How does a binder hold a surface on which oily side chains are interspersed with acids, bases and amides? That is the problem posed by this mostly helical site on a LysR family transcriptional regulator from Streptococcus, where covering a nonpolar patch can also take water away from a charged neighbor. The binder is a nanobody, numbered sequentially along its chain, as is the target. However plausible they look, all structures and binding effects here are computed predictions, not measurements.

Target sequence: MLNLQHLEQLIVFSQEGTLSKAAEVLLISQPSLTRNMQMLEDELGVTLFERRKNKLSFTETGHQTVKLTQKFLKQKQKFLDDVQHFALKENYFWWC

Starting nanobody: QVQLVESGGGMVQPGGSLRLSCAASGFTIYYSWMSWVRRAPGKGPEWVSTIDRLLAVTDYADSVKGRFTISRDNAKNTLYLQMNSLKPEDTALYYCAKYAKDGRLLFDYWGQGTQVTVSS

Here is the predicted structure of the unmutated complex.
């Protein structure tokens, strides 16, 4: 089952450049982030990462998946905003 | 204790600009979904813009898209709304608001608001 938190962590990893820096930003251990990225590969059924010169880097599929994930998370944010926008109109007593 | 304090409002002519600030304490804005919401005289609340936690993905109401920019400064724990090309219909009390943890509730905290008045 695709885990949306793993998609978020993928983007943080791509932005920070290393698992160590990404784990620090995400406030989780690096071993946990590594497991989550491996789980994401299993969830998607693809290989996102490769070992190059003692560091983990993105495969071509990995780079494309980052781009697709950014688009998906933007649409997810729009969906949540729209739902909560309707709820705001119905529940404006929260402002009183 | 969570606290949000808006500032930067004022009176401007149509076409003018303002930058609103929201100083947050008691939580870290980087790890929170944050929104600007406004209330015009005699009307209910209207969502303006949202910035998501971590990734800073932004979204805007159609009425402000292209004119307003939401941003944050994580070091200062402060949310911003840059408002350009202001119109009389932008006149409102502007609130910054913090979403609840899981997004099932609208907002769990907001400030007192800062007044923006656009008139000639």
């Amino acid at each position: 089952m695709l885990n949306l938190q793993h998609l978020e962590q993928l983007i943080v990893f791509s932005q920070e450049g290393t698992l160590s820096k990404a784990a620090e930003v995400l406030l989780i251990s690096q071993p946990s982030l590594t497991r989550n990225m491996q789980m994401l590969e299993d969830e998607l059924g693809v290989t996102l990462f490769e070992r190059r010169k003692n560091k983990l880097s993105f495969t071509e599929t990995g780079h494309q998946t980052v781009k697709l994930t950014q688009k998906f998370l933007k649409q997810k944010q729009k969906f949540l905003d729209d739902v909560q926008h309707f709820a705001l109109k119905e529940n404006y007593f929260w402002w009183c | 204790q969570v606290q949000l304090v808006e500032s930067g409002g004022g009176m401007v002519q149509p076409g003018g600009s303002l930058r609103l600030s929201c100083a947050a304490s008691g939580f870290t804005i980087y790890y929170s979904w944050m929104s600007w919401v406004r209330r015009a005289p005699g009307k209910g609340p209207e969502w303006v813009s949202t910035i998501d936690r971590l990734l800073a993905v932004t979204d805007y109401a159609d009425s402000v898209k292209g004119r307003f920019t939401i941003s944050r400064d994580n070091a200062k724990n402060t949310l911003y709304l840059q408002m350009n090309s202001l119109k009389p219909e932008d006149t409102a009390l502007y609130y910054c608001a913090k979403y609840a943890k899981d997004g099932r509730l609208l907002f769990d905290y907001w400030g007192q608001g800062t007044q923006v008045t656009v008139s000639s």

What happens with isoleucine in place of Val57, in the binder's CDR2 loop? Predicted affinity rises. Valine rests against the target's Lys74 and Gln77, and isoleucine keeps both contacts while also reaching Leu73. Its extra carbon probably buries more nonpolar surface without giving up the branched shape. This becomes the best design so far, on which the next mutation is made.

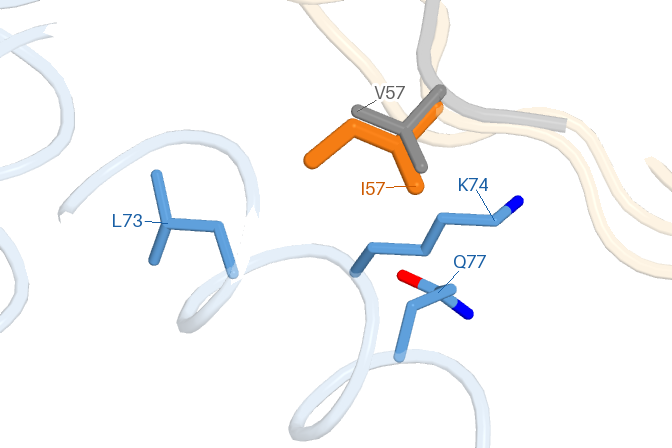
Isoleucine (orange) in place of the binder's Val57 (gray), with the target's Leu73, Lys74 and Gln77 in blue. Throughout, dashed lines are the polar contacts of just the one model drawn; a bond that most other predictions lack is treated as absent in the text.

What does isoleucine do in place of Leu55, in the same loop? Predicted affinity stays about level. Leucine touches the target's Glu8 and Ile11, whereas isoleucine touches only Ile11. Gains elsewhere, including a hydrogen bond from binder Thr50 to target Asp81, may offset the loss. Leu55 stays.

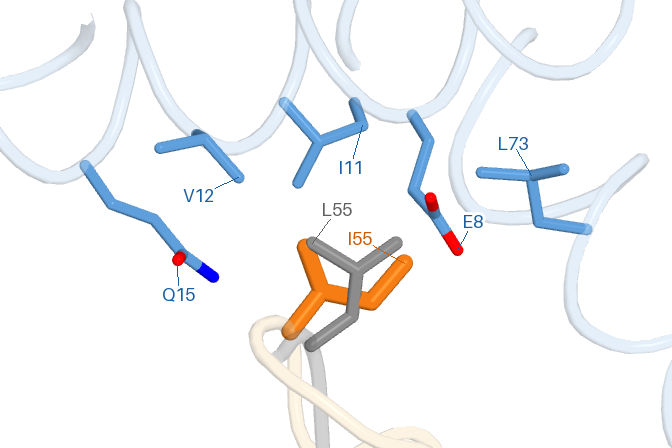
Isoleucine in place of Leu55, with the target's Glu8, Ile11, Val12, Gln15 and Leu73.

How does the design fare with glycine in place of Arg53, in CDR2? The mutation is predicted to destabilize the complex severely. Arginine forms a salt bridge with the target's Glu8, and with glycine no reliable binding arrangement emerges. Losing the charge pair is a likely cause, though glycine may also loosen the loop. Arg53 is retained.

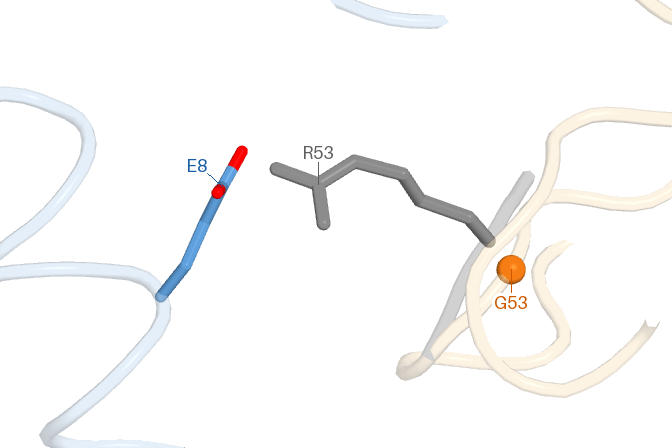
Glycine in place of Arg53, with the target's Glu8.

What follows from phenylalanine in place of Thr58, also in CDR2? Predicted affinity falls sharply, so threonine stays. It hydrogen-bonds to the target's Lys74 through its backbone, while the mutant cannot be placed on the target with confidence. Phenylalanine has the same backbone atoms, which suggests that its bulk disturbs how they are presented.

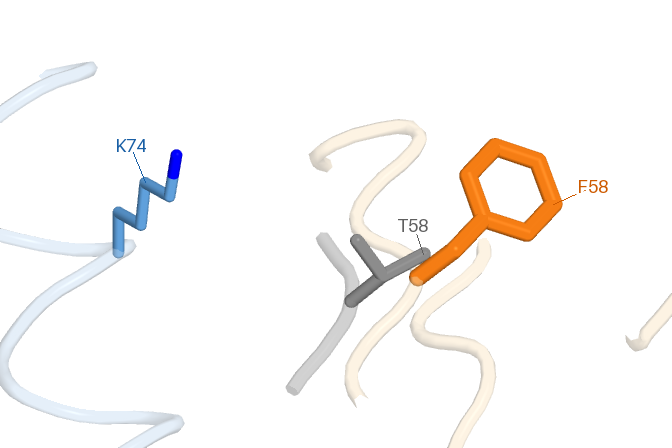
Phenylalanine in place of Thr58, with the target's Lys74.

What is the effect of arginine in place of Tyr99, in the binder's CDR3? The predicted effect is roughly neutral. In the best design so far, tyrosine only grazes the target's Asp81 and Gln84, and arginine is just as loosely engaged with Leu80 and Gln84. The new positive charge forms no salt bridge despite the nearby acid, and it is not carried forward.

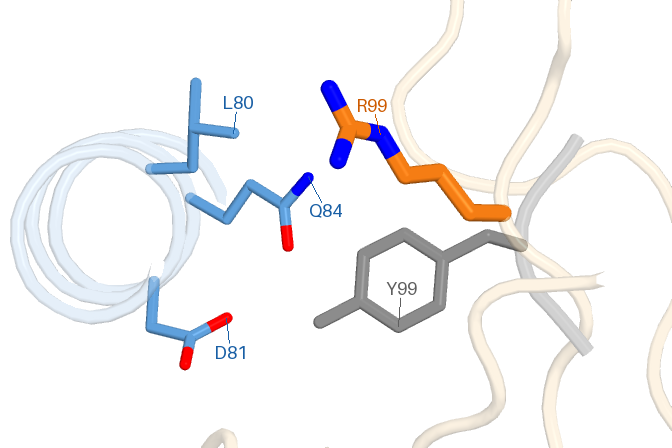
Arginine in place of Tyr99, with the target's Leu80, Asp81 and Gln84.

How does the complex respond to threonine in place of Trp33, in CDR1? This mutation is predicted to stabilize it. Tryptophan hydrogen-bonds to the target's Gln77, which threonine hardly reaches. Elsewhere, binder Thr50 gains a hydrogen bond to target Asp81 and binder Val37 meets target Leu88, although binder Phe107 leaves target Trp94. Removing the large ring may let the neighbors settle more favorably. Thr33 joins Ile57 in the best design so far.

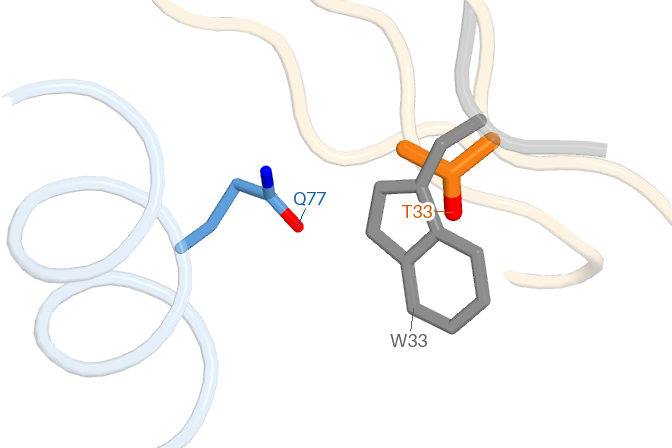
Threonine in place of Trp33, with the target's Gln77.

What about histidine in place of Asp52, in CDR2? It is expected to hurt. Aspartate just brushes the target's Gln77, whereas histidine lies against it and hydrogen-bonds to both it and target Asp81. However, the binder's framework loses contacts, Val37 and Pro45 with target Leu88 and Trp47 with target Asp81. The ring seems to win local bonds at the expense of the wider fit, and it is set aside.

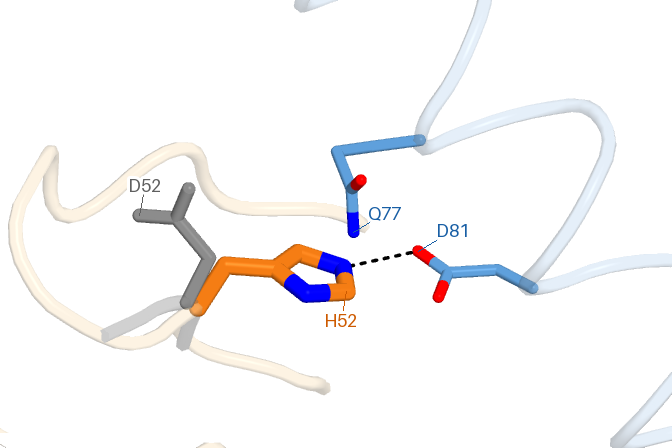
Histidine in place of Asp52, with the target's Gln77 and Asp81.

What comes of tryptophan in place of Asp59, in CDR2? The predicted effect is strongly negative. Aspartate sits against the target's Asp81 despite their shared charge, but with tryptophan the modelled complex has no dependable geometry. Any relief from repulsion is presumably outweighed by the difficulty of housing so large a ring. Asp59 remains.

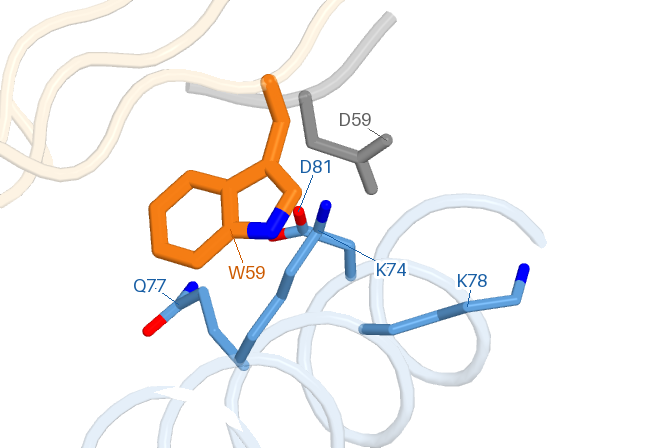
Tryptophan in place of Asp59, with the target's Lys74, Gln77, Lys78 and Asp81.

How does phenylalanine perform in place of the binder's Ile57? Predicted affinity falls. The ring keeps the target's Leu73 and Lys74 but trades Gln77 for Gln70, and binder Asp59 loses its packing against target Asp81. Since isoleucine outdoes both the smaller valine and the larger phenylalanine, shape appears to matter more than sheer nonpolar area. Ile57 is kept.

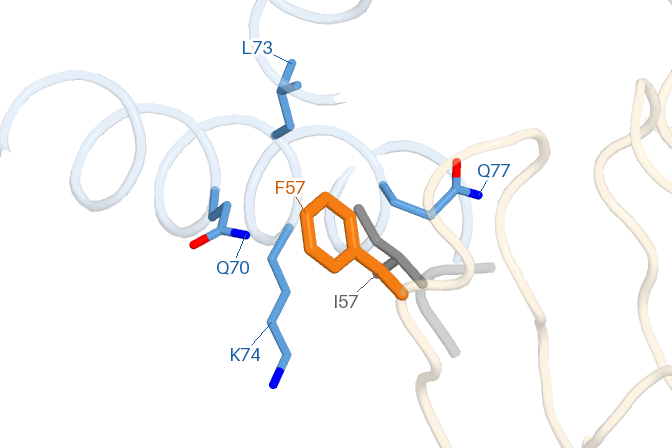
Phenylalanine in place of Ile57, with the target's Gln70, Leu73, Lys74 and Gln77.

What happens with asparagine in place of the binder's Asp52? Predicted affinity rises substantially. Both side chains merely skim the target's Gln77, and the new contact, binder Leu105 against target Gln84, hardly explains so large a gain. Perhaps it pays to shed a negative charge near target Asp81, provided the replacement avoids the bulk of histidine. The best design so far now carries Thr33, Asn52 and Ile57.

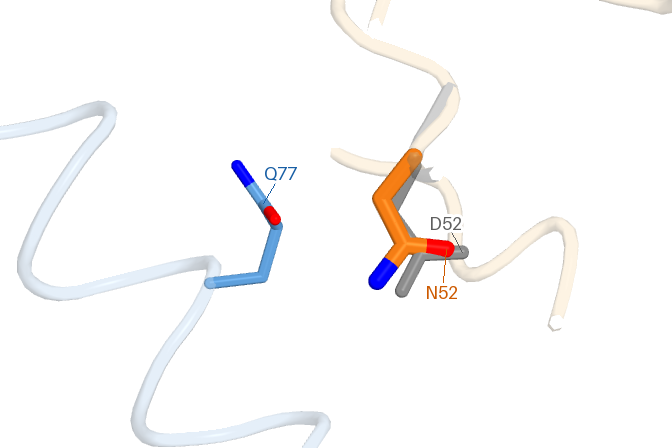
Asparagine in place of Asp52, with the target's Gln77.

What does glutamate do in place of the binder's Ile57? It is predicted to destabilize the complex greatly. Isoleucine lies across the target's Leu73, Lys74 and Gln77, while glutamate leaves no convincing bound arrangement. A nearby lysine might seem to invite an acid, but much of its side chain is hydrocarbon, and this patch apparently prefers a nonpolar partner. Isoleucine stays.

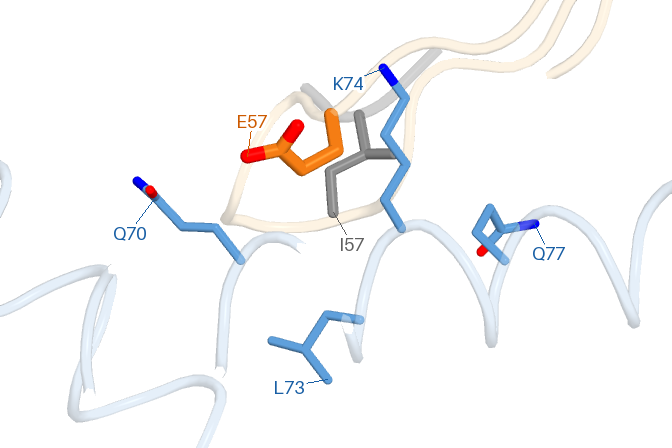
Glutamate in place of Ile57, with the target's Gln70, Leu73, Lys74 and Gln77.

What is the result of phenylalanine in place of Tyr30, in CDR1? Predicted affinity is essentially unchanged. Either ring leans on the target's Val25, so the hydroxyl that distinguishes them seems to contribute little. The design keeps its tyrosine.

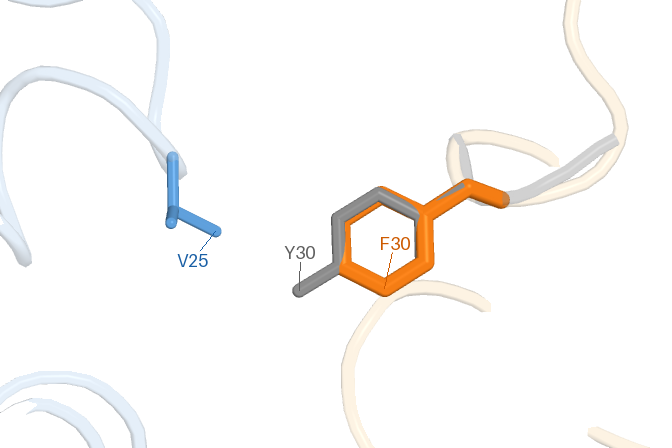
Phenylalanine in place of Tyr30, with the target's Val25.

How does the binder fare with tryptophan in place of Thr58? The mutation is expected to hurt badly. The backbone hydrogen bond to the target's Lys74 disappears, and tryptophan finds no lasting contact of its own. Binder Arg53 and Leu54 also lose their hold on target Glu8. As with phenylalanine, a large ring here probably displaces CDR2, so Thr58 is retained.

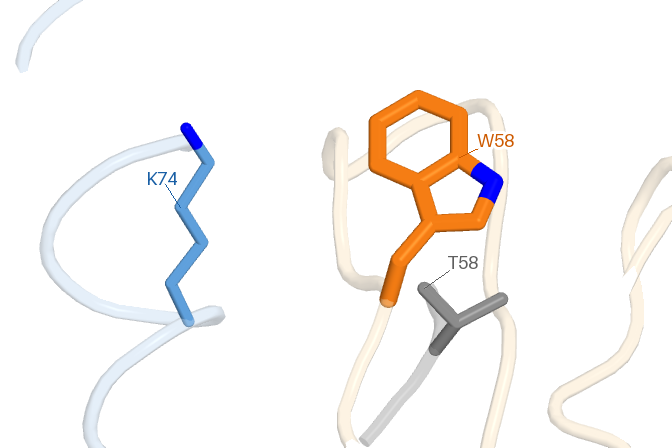
Tryptophan in place of Thr58, with the target's Lys74.

What follows from histidine in place of the binder's Asp59? Predicted affinity falls steeply. Aspartate lies close to the like charges of target Asp81 and Asp82, whereas histidine hydrogen-bonds to Asp81 and touches Lys78. These local changes look favorable and do not explain the result. Binder Ile57 does lose target Gln77, and binder Leu105 its packing against target Gln84, so a ring here may upset the surrounding fit. Aspartate stays.

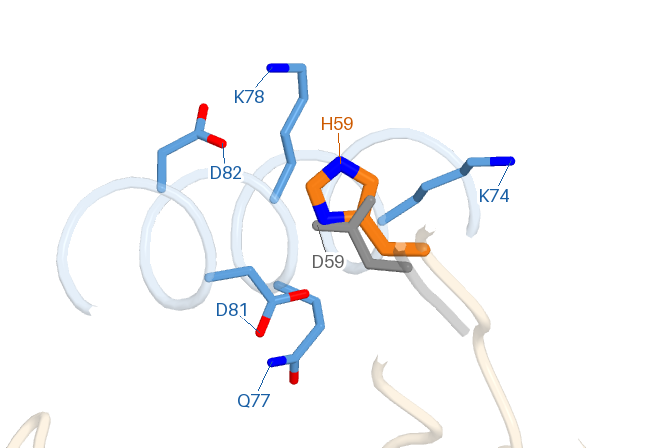
Histidine in place of Asp59, with the target's Lys78, Asp81, Asp82 and their neighbors.

What about lysine in place of Thr50, in CDR2? The predicted effect is heavily negative. Threonine nestles against the target's Asp81 and hydrogen-bonds to it, but the lysine design has no trustworthy position on the target. Although lysine complements the acid in charge, it is probably too long for the space, and it is dropped.

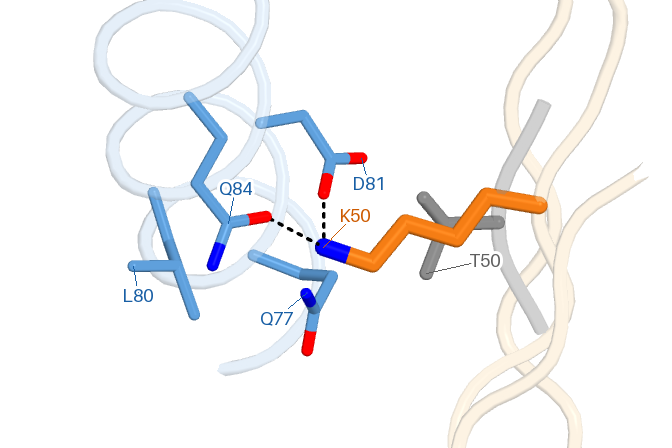
Lysine in place of Thr50, with the target's Gln77, Leu80, Asp81 and Gln84.

How does asparagine perform in place of the binder's Thr50? Predicted affinity falls a long way. Asparagine preserves both the hydrogen bond and the packing with target Asp81, but binder Trp47 loses that residue, and binder Val37 and Pro45 lose target Leu88. Threonine, which is kept, may have just the compact shape that lets the bond and the framework contacts coexist.

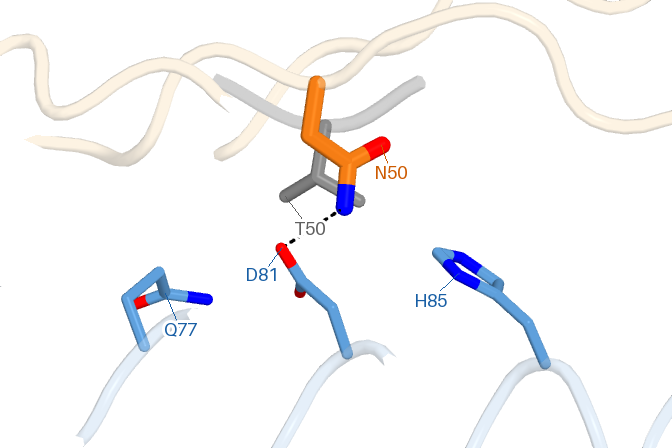
Asparagine in place of Thr50, with the target's Gln77, Asp81 and His85.

What comes of tyrosine in place of the binder's Thr50? It is predicted to destabilize the complex markedly. Tyrosine gives up the bond to target Asp81 and rests on Gln77, and the nanobody shifts. New hydrogen bonds link the backbone of binder Leu54 and Ala56 to target Gln15, but contacts with target Glu8, His85 and Leu88 are lost. The ring seems to force a poorer seating, so Thr50 stays.

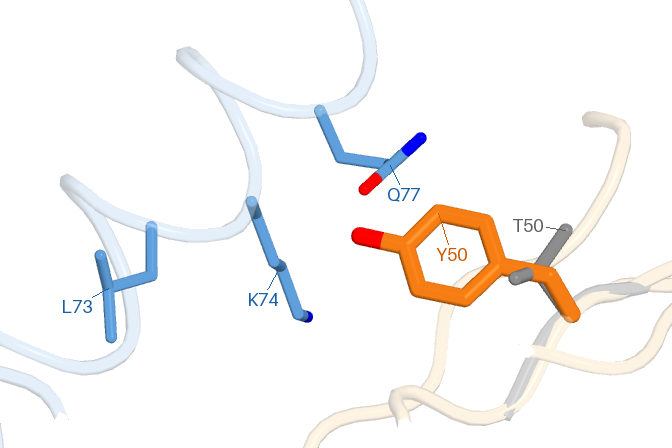
Tyrosine in place of Thr50, with the earlier binder superimposed on the new pose beside the target's Leu73, Lys74 and Gln77.

What is the effect of tryptophan in place of Leu105, in CDR3? It is expected to hurt. Leucine fits against the target's Leu80, Val83 and Gln84, and its backbone hydrogen-bonds to Gln84. Tryptophan maintains no consistent contact, probably because its broad, rigid ring cannot occupy the same space. Leu105 remains.

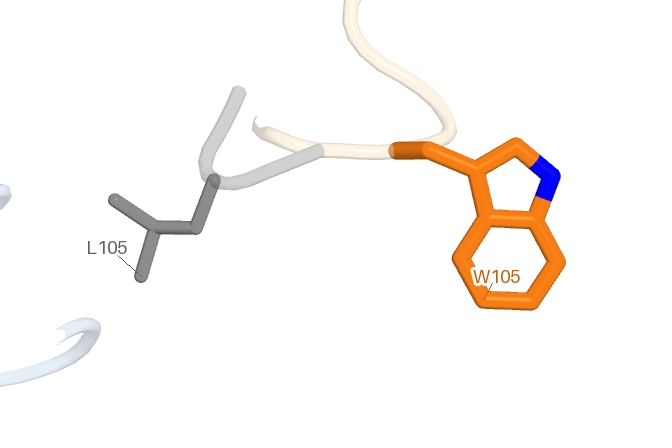
Tryptophan in place of Leu105, with the earlier binder superimposed on the new pose.

The best design overall has threonine in place of Trp33, asparagine in place of Asp52 and isoleucine in place of Val57. Its predicted affinity is far above that of the starting nanobody, and its interface is modelled with confidence.

Its sequence: QVQLVESGGGMVQPGGSLRLSCAASGFTIYYSTMSWVRRAPGKGPEWVSTINRLLAITDYADSVKGRFTISRDNAKNTLYLQMNSLKPEDTALYYCAKYAKDGRLLFDYWGQGTQVTVSS

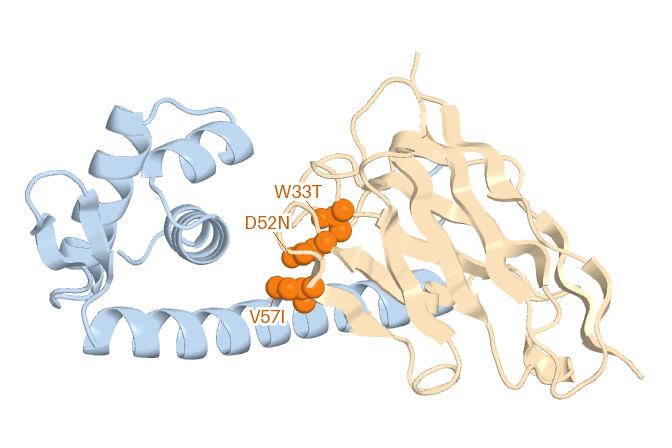
The whole final complex, with the target in pale blue, the binder in pale orange and the side chains that differ from the start as orange spheres.

What, then, does this target want from a binder? The predictions favor a closely fitted CDR2. That means compact, hydrogen-bonding Thr50 against target Asp81, positive Arg53 against target Glu8, and branched, nonpolar Ile57 across target Leu73, Lys74 and Gln77, with Thr58 offering its backbone to Lys74. Small, neutral, polar side chains are preferred at binder positions 33 and 52, while Asp59 outperforms both rings tried there despite its acidic neighbors.

Beyond that loop, the predictions favor aliphatic Leu105 against target Leu80, Val83 and Gln84. The binder's Val37, Pro45, Phe107 and Trp110 form a nonpolar cluster around target Trp95, though no mutation tests them. Binder positions 30, 55 and 99 each tolerate the alternative tried.

The changes to avoid, by these predictions, are rings at binder positions 50, 52, 57, 58, 59 and 105, lysine or asparagine at 50, an acid at 57 and glycine at 53. An added hydrogen bond or a seemingly complementary charge is not expected to help when it costs the fit of the surrounding interface.